Reading a nanobody interface on a plasmid stabilization system family protein

Target, a plasmid stabilization system family protein from Chlamydiia (possibly one domain of it): MIYAIEITDKVAKKLLKFPKKDKERIVRTIDSLSESPRPQGVRKLRGIDKLTLLRIRVGKYRIVYTIQDDLLLVLIIDVDHRKDIYSEY
Starting binder, a nanobody: QVQLVETGGGLVQAGGSLRLSCATSGFTFSDNSLGWYRQAPGKERELVASISDDGYTNYADSVKGRFTISRDNAKNTISLEMNSLKPDDTAVYYCNIIFGRFLILSNWGQGTQVTVSS

Folding the sequences together gives this model.
Amino acid sequence: MIYAIEITDKVAKKLLKFPKKDKERIVRTIDSLSESPRPQGVRKLRGIDKLTLLRIRVGKYRIVYTIQDDLLLVLIIDVDHRKDIYSEY
Amino acid sequence: QVQLVETGGGLVQAGGSLRLSCATSGFTFSDNSLGWYRQAPGKERELVASISDDGYTNYADSVKGRFTISRDNAKNTISLEMNSLKPDDTAVYYCNIIFGRFLILSNWGQGTQVTVSS
């Protein structure tokens, strides 16, 4: 019932650039996936082959991840601030 | 680039002391918790000491009272002072960023070998 949670180097680099308070909020939400990998409000995204991608939101951020239930593993695929790309307008 | 470079390992006799250092770059050091891990041959990597961004420390029971973790925000380094070393402390020692309780970061440095002879 407790899932291990892993992040990639890409995700770690992104987390380390976010403001400290936002990073802490995102990390608390990621940690909670260990006991509840499919929380209320989770959205299923388009899958690639047999890989199902899930998305949750933390404020203005989104967390994309996948679950390997047979390994009790959550893999964090991406974390983004939704509006950073469009802030120049 | 996040970089973590461990130094200070070596061969030491039981009862001896070593001080490990971890130089970091590529992230805001003062905002993050960090820790020292070790991995002996044939064993899983284990956390031996951690220090939070505001200076709170924790230690594995096997090293408590013998090891002291510290951080220097001006130099972006953490250190591990190891006293009263035992042969069981023989391992490769690594430093890494600690994000959360369950979150495992896959970005490890090469580590530094500590060998304690009897």
């Amino acid at each position: 019932m407790i899932y291990a949670i892993e992040i990639t180097d890409k995700v770690a680099k992104k987390l380390l650039k976010f403001p400290k308070k936002d990073k802490e909020r995102i990390v608390r939400t990621i940690d909670s996936l260990s006991e509840s990998p499919r929380p209320q409000g989770v959205r299923k995204l388009r899958g690639i082959d047999k890989l199902t991608l899930l998305r949750i939101r933390v404020g203005k951020y989104r967390i994309v991840y996948t679950i390997q239930d047979d390994l009790l593993l959550v893999l964090i695929i991406d974390v983004d601030h939704r509006k950073d790309i469009y802030s120049e307008y | 680039q996040v970089q973590l470079v461990e130094t200070g390992g070596g061969l030491v006799q039981a009862g001896g002391s070593l001080r490990l250092s971890c130089a970091t770059s590529g992230f805001t050091f003062s905002d993050n918790s960090l820790g020292w891990y070790r991995q002996a041959p044939g064993k899983e990597r284990e956390l031996v000491a951690s220090i939070s961004d505001d200076g709170y420390t924790n230690y594995a029971d096997s090293v408590k009272g013998r090891f002291t973790i510290s951080r220097d925000n001006a130099k972006n380094t953490i250190s591990l002072e190891m006293n009263s070393l035992k042969p069981d402390d023989t391992a490769v020692y690594y430093c890494n960023i600690i994000f959360g309780r369950f979150l495992i970061l896959s970005n490890w440095g090469q580590g530094t070998q500590v060998t304690v002879s009897s």

Residues are numbered sequentially along each chain as shown, not by an antibody scheme. The site combines a strand segment (Ala4, Ile5, Glu6), a short loop (Ile7, Thr8) and helical residues from Asp9 to Asp31. Its greasy patch includes Ile5, Ile7, Ala12, Leu15, Leu16, Val27 and Ile30; around it sit charged Lys20, Lys23, Glu24 and Asp31. The binder reaches it mostly with its third loop (CDR3, here residues 97 to 107), helped by Phe27, Asp31 and Asn32 in CDR1 and Asp53 in CDR2. All structures and outcomes here are computed, not measured in a lab.

Each design below changes the parent, meaning the best design so far.

Q: Does isoleucine 97 to arginine strengthen how the binder holds onto the target?
A: No, predicted binding gets weaker, and the parent stays. In the parent, binder Ile97 rests against target Leu16, grease on grease. Arg97 has no reliably predicted placement, so its new contacts can't be read. A likely reason is that a long, charged side chain suits this greasy spot poorly.

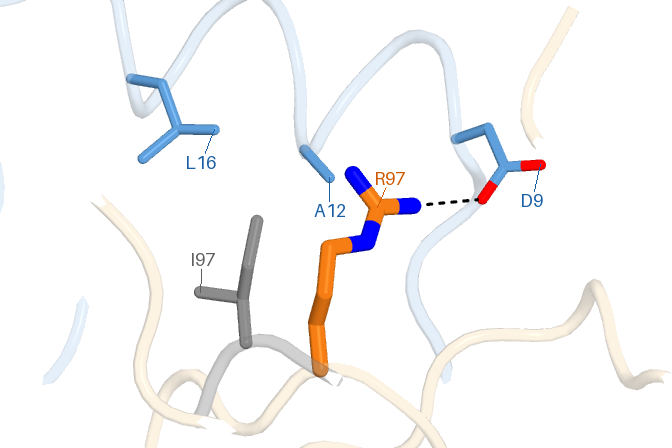
Close-up of isoleucine 97 to arginine, old side chain gray, new one orange, with target residues Asp9, Ala12 and Leu16 in blue. Only one of the repeated predictions is pictured each time, with dashes for its possible hydrogen bonds; the discussion ignores those that don't recur across predictions.

Q: In a hypothetical where the parent acquires isoleucine 98 to valine, which direction would binding move?
A: Upward, most likely, by prediction; this design becomes the new parent. Neither Ile98 nor Val98 has a steady contact with the target. Nearby, binder Leu103 gains contact with target Asp31, and the Ser106 side chain moves its hydrogen bond from the backbone of Ile7 to that of Asp9. Any benefit is probably indirect, through the loop; the contacts don't settle it.

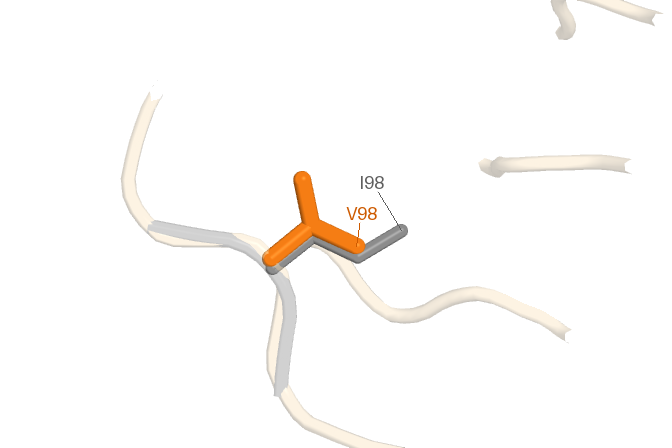
Close-up of isoleucine 98 to valine; no target residue is close enough to be drawn.

Q: Does isoleucine 97 to threonine strengthen the binding of the binder to the target?
A: No, predicted binding gets weaker, and the parent stays. Thr97 still touches target Leu16, and binder Val2 and Asn32 now reach Leu16 too. But binder Asp31 loses its contact with target Lys20, and Phe102 leaves Ile2 and Ile5. Threonine is smaller and more polar than isoleucine, so it probably covers the greasy leucine less well.

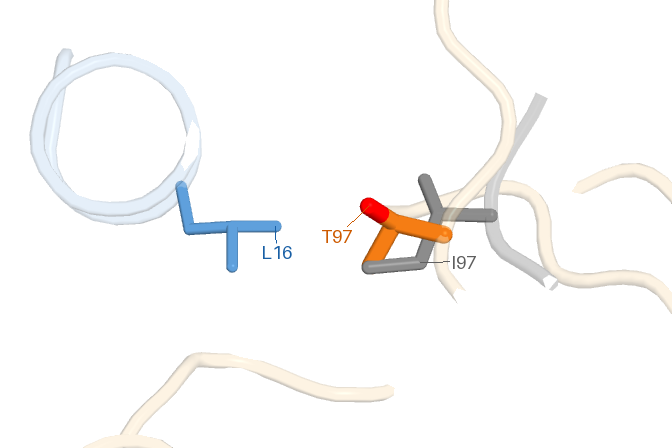
Close-up of isoleucine 97 to threonine, with target residue Leu16 drawn.

Q: Before I put phenylalanine 99 to valine on the order sheet, tell me: does it hurt binding to the target?
A: Yes, predicted binding suffers, by a large margin, and the parent stays. Binder Phe99 lies against target Ile7, Ala12, Leu15, Leu16, Lys23 and Val27, a broad set of neighbors. The position of Val99 can't be predicted reliably. Valine is much smaller, so it likely leaves part of that greasy surface uncovered.

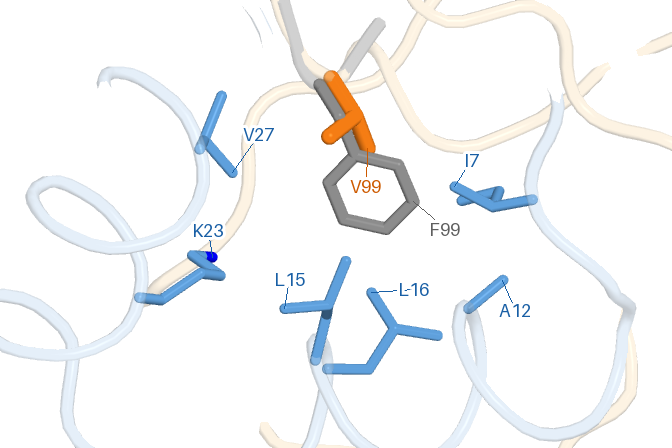
Close-up of phenylalanine 99 to valine, with target residues Ile7, Ala12, Leu15, Leu16, Lys23 and Val27 drawn.

Q: Is the isoleucine 104 to leucine variant worse at binding the target than the parent?
A: Yes, it is predicted to be worse, and the parent stays. Binder Ile104 shares backbone-to-backbone hydrogen bonds with target Ile5 and Ile7 and touches Glu6. Leu104 keeps only the bond with Ile5. Leu103 also loses Asp31, and Ser106 its bond to the Asp9 backbone. Both side chains are greasy, so leucine's different shape is the likelier problem.

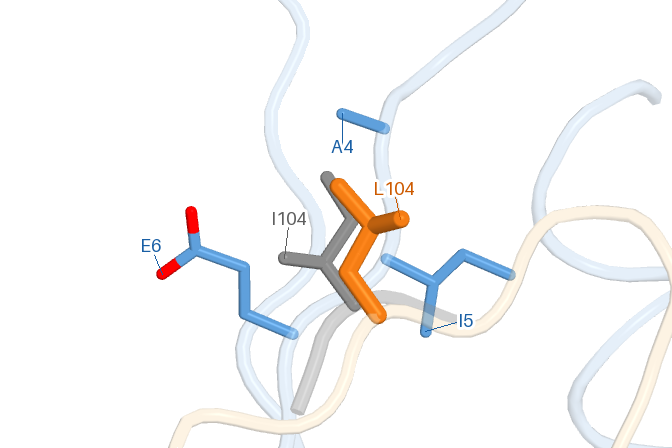
Close-up of isoleucine 104 to leucine, with target residues Ala4, Ile5 and Glu6 drawn.

Q: Does serine 106 to lysine strengthen how the binder holds onto the target?
A: No, predicted binding gets weaker, and the parent stays. The Ser106 side chain hydrogen-bonds to the backbone of target Asp9. Lys106 gives that up for a salt bridge with target Glu6, while binder Asp31 loses its contact with Lys20. Opposite charges do meet here, so the contacts don't fully explain the loss; the new salt bridge apparently doesn't repay its cost.

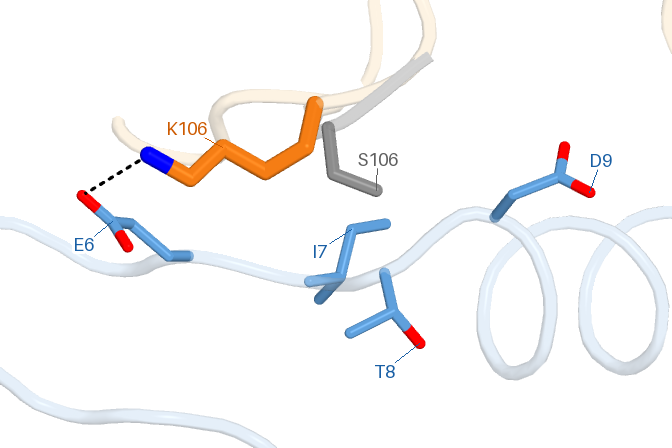
Close-up of serine 106 to lysine, with target residues Glu6, Ile7, Thr8 and Asp9 drawn.

Q: In a hypothetical where the parent acquires glycine 100 to histidine, which direction would binding move?
A: Downward, most likely, and a long way by prediction; the parent stays. Binder Gly100 only brushes target Val27 and Asp31. His100 gains a hydrogen bond to Asp31, but the backbones of Arg101 and Phe102 both lose theirs to that same residue, and Phe102 leaves Ile2. The added bulk probably pushes the neighboring loop out of place.

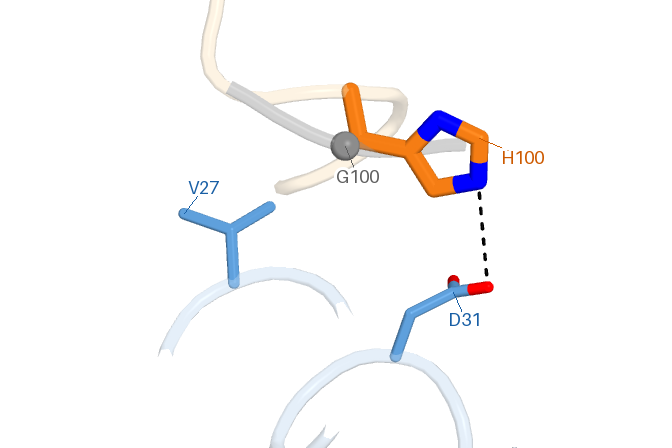
Close-up of glycine 100 to histidine, with target residues Val27 and Asp31 drawn.

Q: Does aspartate 53 to glutamate strengthen the binding of the binder to the target?
A: No, predicted binding gets weaker, and the parent stays. Both side chains form a salt bridge with target Lys20, and both sit near the like charge of Glu24. Glu53 even adds contact along Lys20, but binder Asp31 loses its own contact there. The charge is unchanged, so the extra length is the likely fault.

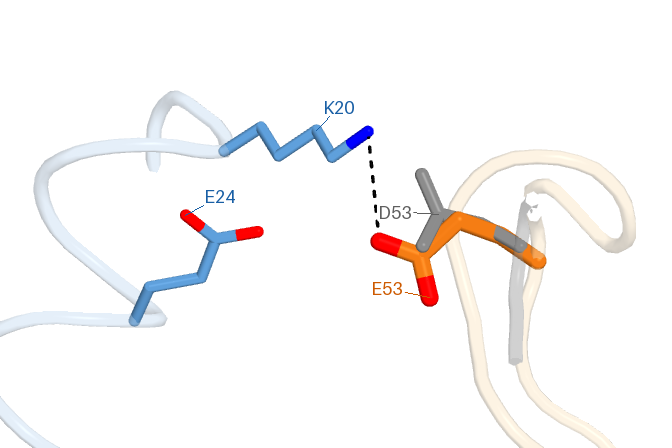
Close-up of aspartate 53 to glutamate, with target residues Lys20 and Glu24 drawn.

Q: Before I put phenylalanine 27 to methionine on the order sheet, tell me: does it hurt binding to the target?
A: Yes, predicted binding suffers, by a large margin, and the parent stays. Binder Phe27 lies firmly against target Leu16, while Met27 hardly reaches it. Binder Asp31 also loses Lys20. Methionine is greasy too, so the broad aromatic ring is probably what this spot needs.

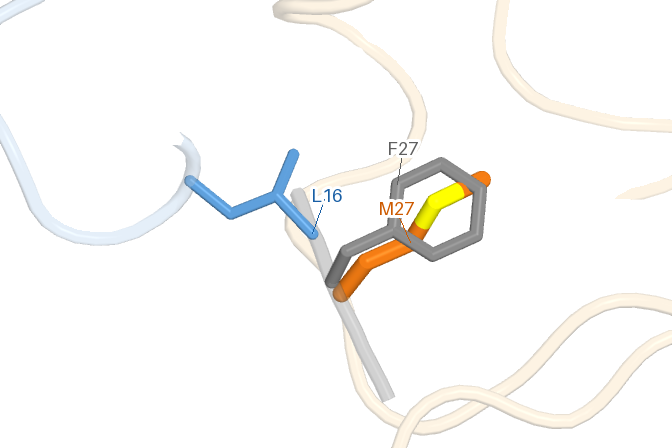
Close-up of phenylalanine 27 to methionine, with target residue Leu16 drawn.

Q: Is the glycine 100 to leucine variant worse at binding the target than the parent?
A: Yes, it is predicted to be far worse, and the parent stays. Gly100 makes only glancing contact with target Val27 and Asp31, and Leu100 can't be placed with confidence. As with histidine here, the likely trouble is bulk where glycine has almost none.

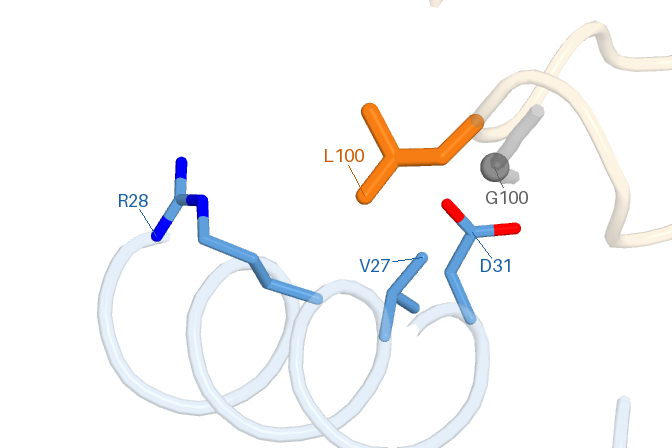
Close-up of glycine 100 to leucine, with target residues Val27, Arg28 and Asp31 drawn.

Q: Does serine 106 to threonine strengthen how the binder holds onto the target?
A: Yes, it strengthens predicted binding, and this design becomes the new parent. The Ser106 side chain's bond to the Asp9 backbone is no longer seen. Instead, Thr106 touches target Glu6 and shares a backbone-to-backbone hydrogen bond with Ile7. Threonine keeps serine's hydroxyl and adds one small methyl group, which probably provides the extra contact.

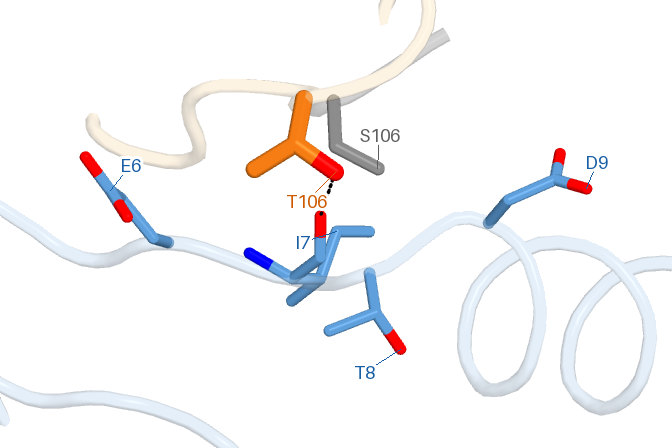
Close-up of serine 106 to threonine, with target residues Glu6, Ile7, Thr8 and Asp9 drawn.

Q: In a hypothetical where the parent acquires glycine 100 to glutamate, which direction would binding move?
A: Downward, most likely, and far by prediction; the parent stays. Glu100 presses against target Val27 and Asp31, but its negative charge sits close to that of Asp31. Arg101 loses its backbone bond to Asp31, and Phe99 loses Ile7. Thr106 gains contacts with Thr8 and Asp9, without rescuing the design. Repulsion probably adds to the problem of bulk.

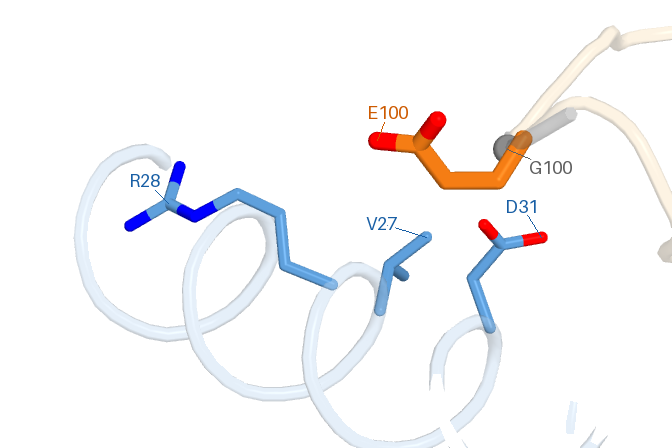
Close-up of glycine 100 to glutamate, with target residues Val27, Arg28 and Asp31 drawn.

Q: Does phenylalanine 102 to threonine strengthen the binding of the binder to the target?
A: No, predicted binding gets weaker, and the parent stays. Binder Phe102 touches target Ile2, Asp31 and Ser34, and its backbone bonds to Asp31. Thr102 keeps that bond, adds another to Asp31 and still meets Ser34, but it loses Ile2, and neighboring Leu103 loses Ile5. The lost greasy contact may outweigh the added polar one.

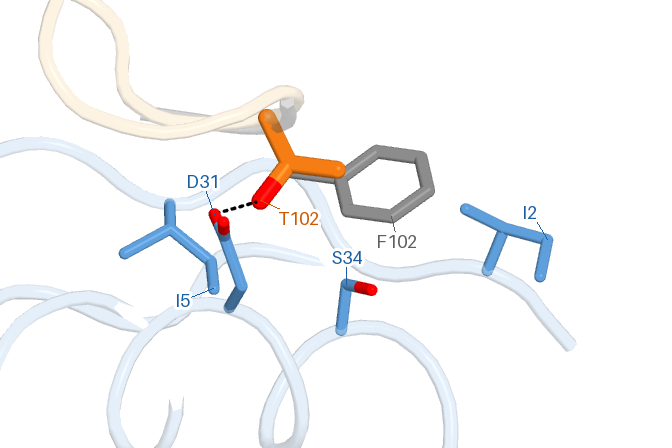
Close-up of phenylalanine 102 to threonine, with target residues Ile2, Ile5, Asp31 and Ser34 drawn.

Q: Before I put arginine 101 to leucine on the order sheet, tell me: does it hurt binding to the target?
A: Yes, predicted binding suffers, by a large margin, and the parent stays. Arg101's one listed contact is a backbone hydrogen bond to target Asp31, and Leu101 has no dependable placement. Losing a positive charge near acidic Asp31 may matter, though the contacts don't prove it.

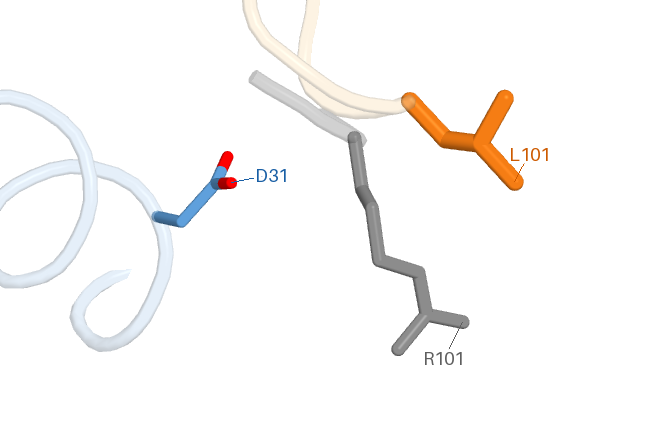
Close-up of arginine 101 to leucine, the variant laid onto the earlier design's pose, with target residue Asp31 drawn.

Q: Is the leucine 103 to isoleucine variant worse at binding the target than the parent?
A: No, it is predicted to be better, and it becomes the new parent. Binder Leu103 touches target Ile5, Ile7, Ile30 and Asp31. Ile103 keeps the three isoleucines and drops only the charged aspartate, probably a small loss for a greasy side chain.

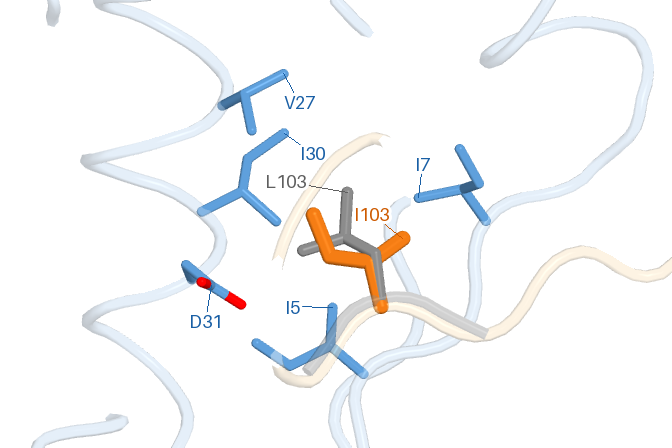
Close-up of leucine 103 to isoleucine, with target residues Ile5, Ile7, Val27, Ile30 and Asp31 drawn.

Q: Does phenylalanine 102 to glycine strengthen how the binder holds onto the target?
A: Yes, it strengthens predicted binding, and this design becomes the new parent. That is surprising on contacts alone: Phe102 gives up Ile2, Ser34 and its backbone bonds to Ile5 and Asp31, and Gly102 merely grazes Ile5. Phe99 also loses Val27, while Ile104 gains Ile5. The contacts don't explain the gain; a freer loop is one possibility.

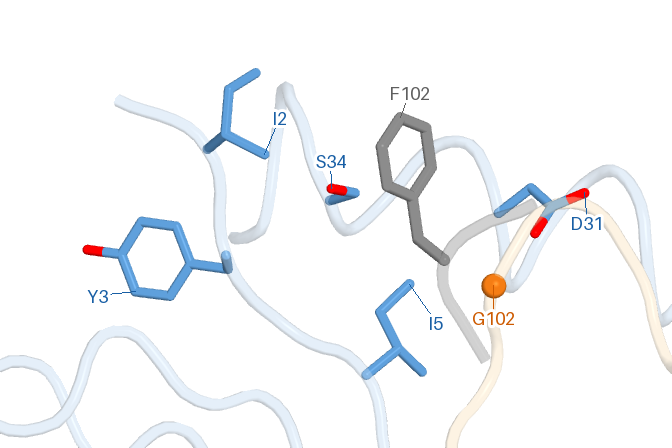
Close-up of phenylalanine 102 to glycine, with target residues Ile2, Tyr3, Ile5, Asp31 and Ser34 drawn.

Q: In a hypothetical where the parent acquires asparagine 107 to proline, which direction would binding move?
A: Downward, most likely, and a long way by prediction; the parent stays. Binder Asn107 hydrogen-bonds to target Asp9 and rests against it. Pro107 has no steady contact, Ile104 loses Ile5 and Glu6, and binder Asp31 loses Lys20. Proline's side chain can't form hydrogen bonds, which likely accounts for part of the loss.

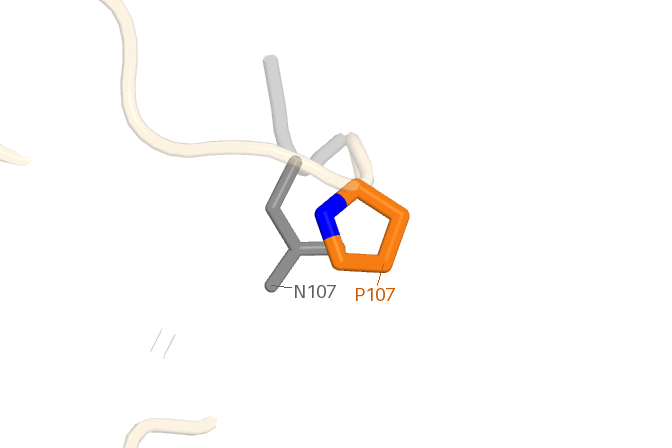
Close-up of asparagine 107 to proline, the old binder laid onto the new pose; no target residue is close enough to be drawn.

Q: Does phenylalanine 99 to alanine strengthen the binding of the binder to the target?
A: No, predicted binding gets much weaker, and the parent stays. Phe99 touches target Ile7, Ala12, Leu15 and Leu16; Ala99 can't be placed reliably. Like valine, alanine is probably too small to cover this greasy patch.

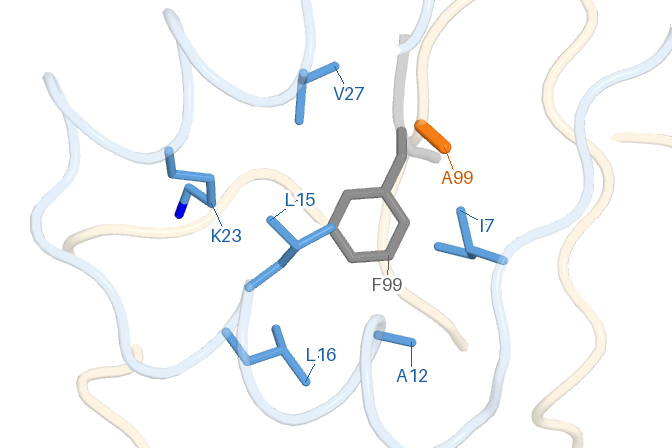
Close-up of phenylalanine 99 to alanine, with target residues Ile7, Ala12, Leu15, Leu16, Lys23 and Val27 drawn.

The best design overall carries valine 98, threonine 106, isoleucine 103 and glycine 102, and is predicted to bind far better than the starting binder.

Final binder: QVQLVETGGGLVQAGGSLRLSCATSGFTFSDNSLGWYRQAPGKERELVASISDDGYTNYADSVKGRFTISRDNAKNTISLEMNSLKPDDTAVYYCNIVFGRGIILTNWGQGTQVTVSS

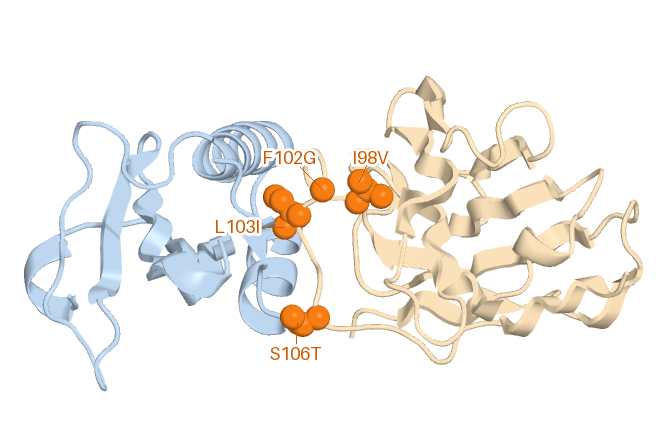
The whole final complex, target pale blue and binder pale orange, with side chains that differ from the start as orange spheres.

What does this target want from a binder? The predictions favor a large aromatic at position 99 over the patch formed by Ile7, Ala12, Leu15 and Leu16, and another at 27 against Leu16. They favor isoleucine at 97, where arginine and threonine both do worse, and at 103 and 104, where it beats leucine or is beaten by nothing tried. Position 100 should stay glycine: histidine, leucine and glutamate all cost a great deal. Aspartate at 53 suits Lys20 better than the longer glutamate. Keep arginine at 101 near Asp31 and asparagine at 107 beside Asp9. At 106, small threonine is favored over serine, and lysine is not, despite its salt bridge. Two preferences remain hard to explain: valine at 98, which has no steady contact, and glycine at 102, which improves on phenylalanine although threonine, tried in an earlier parent, does not. Avoid shrinking the central aromatic, adding bulk at 100, or trusting a new polar contact to pay for disturbed neighbors.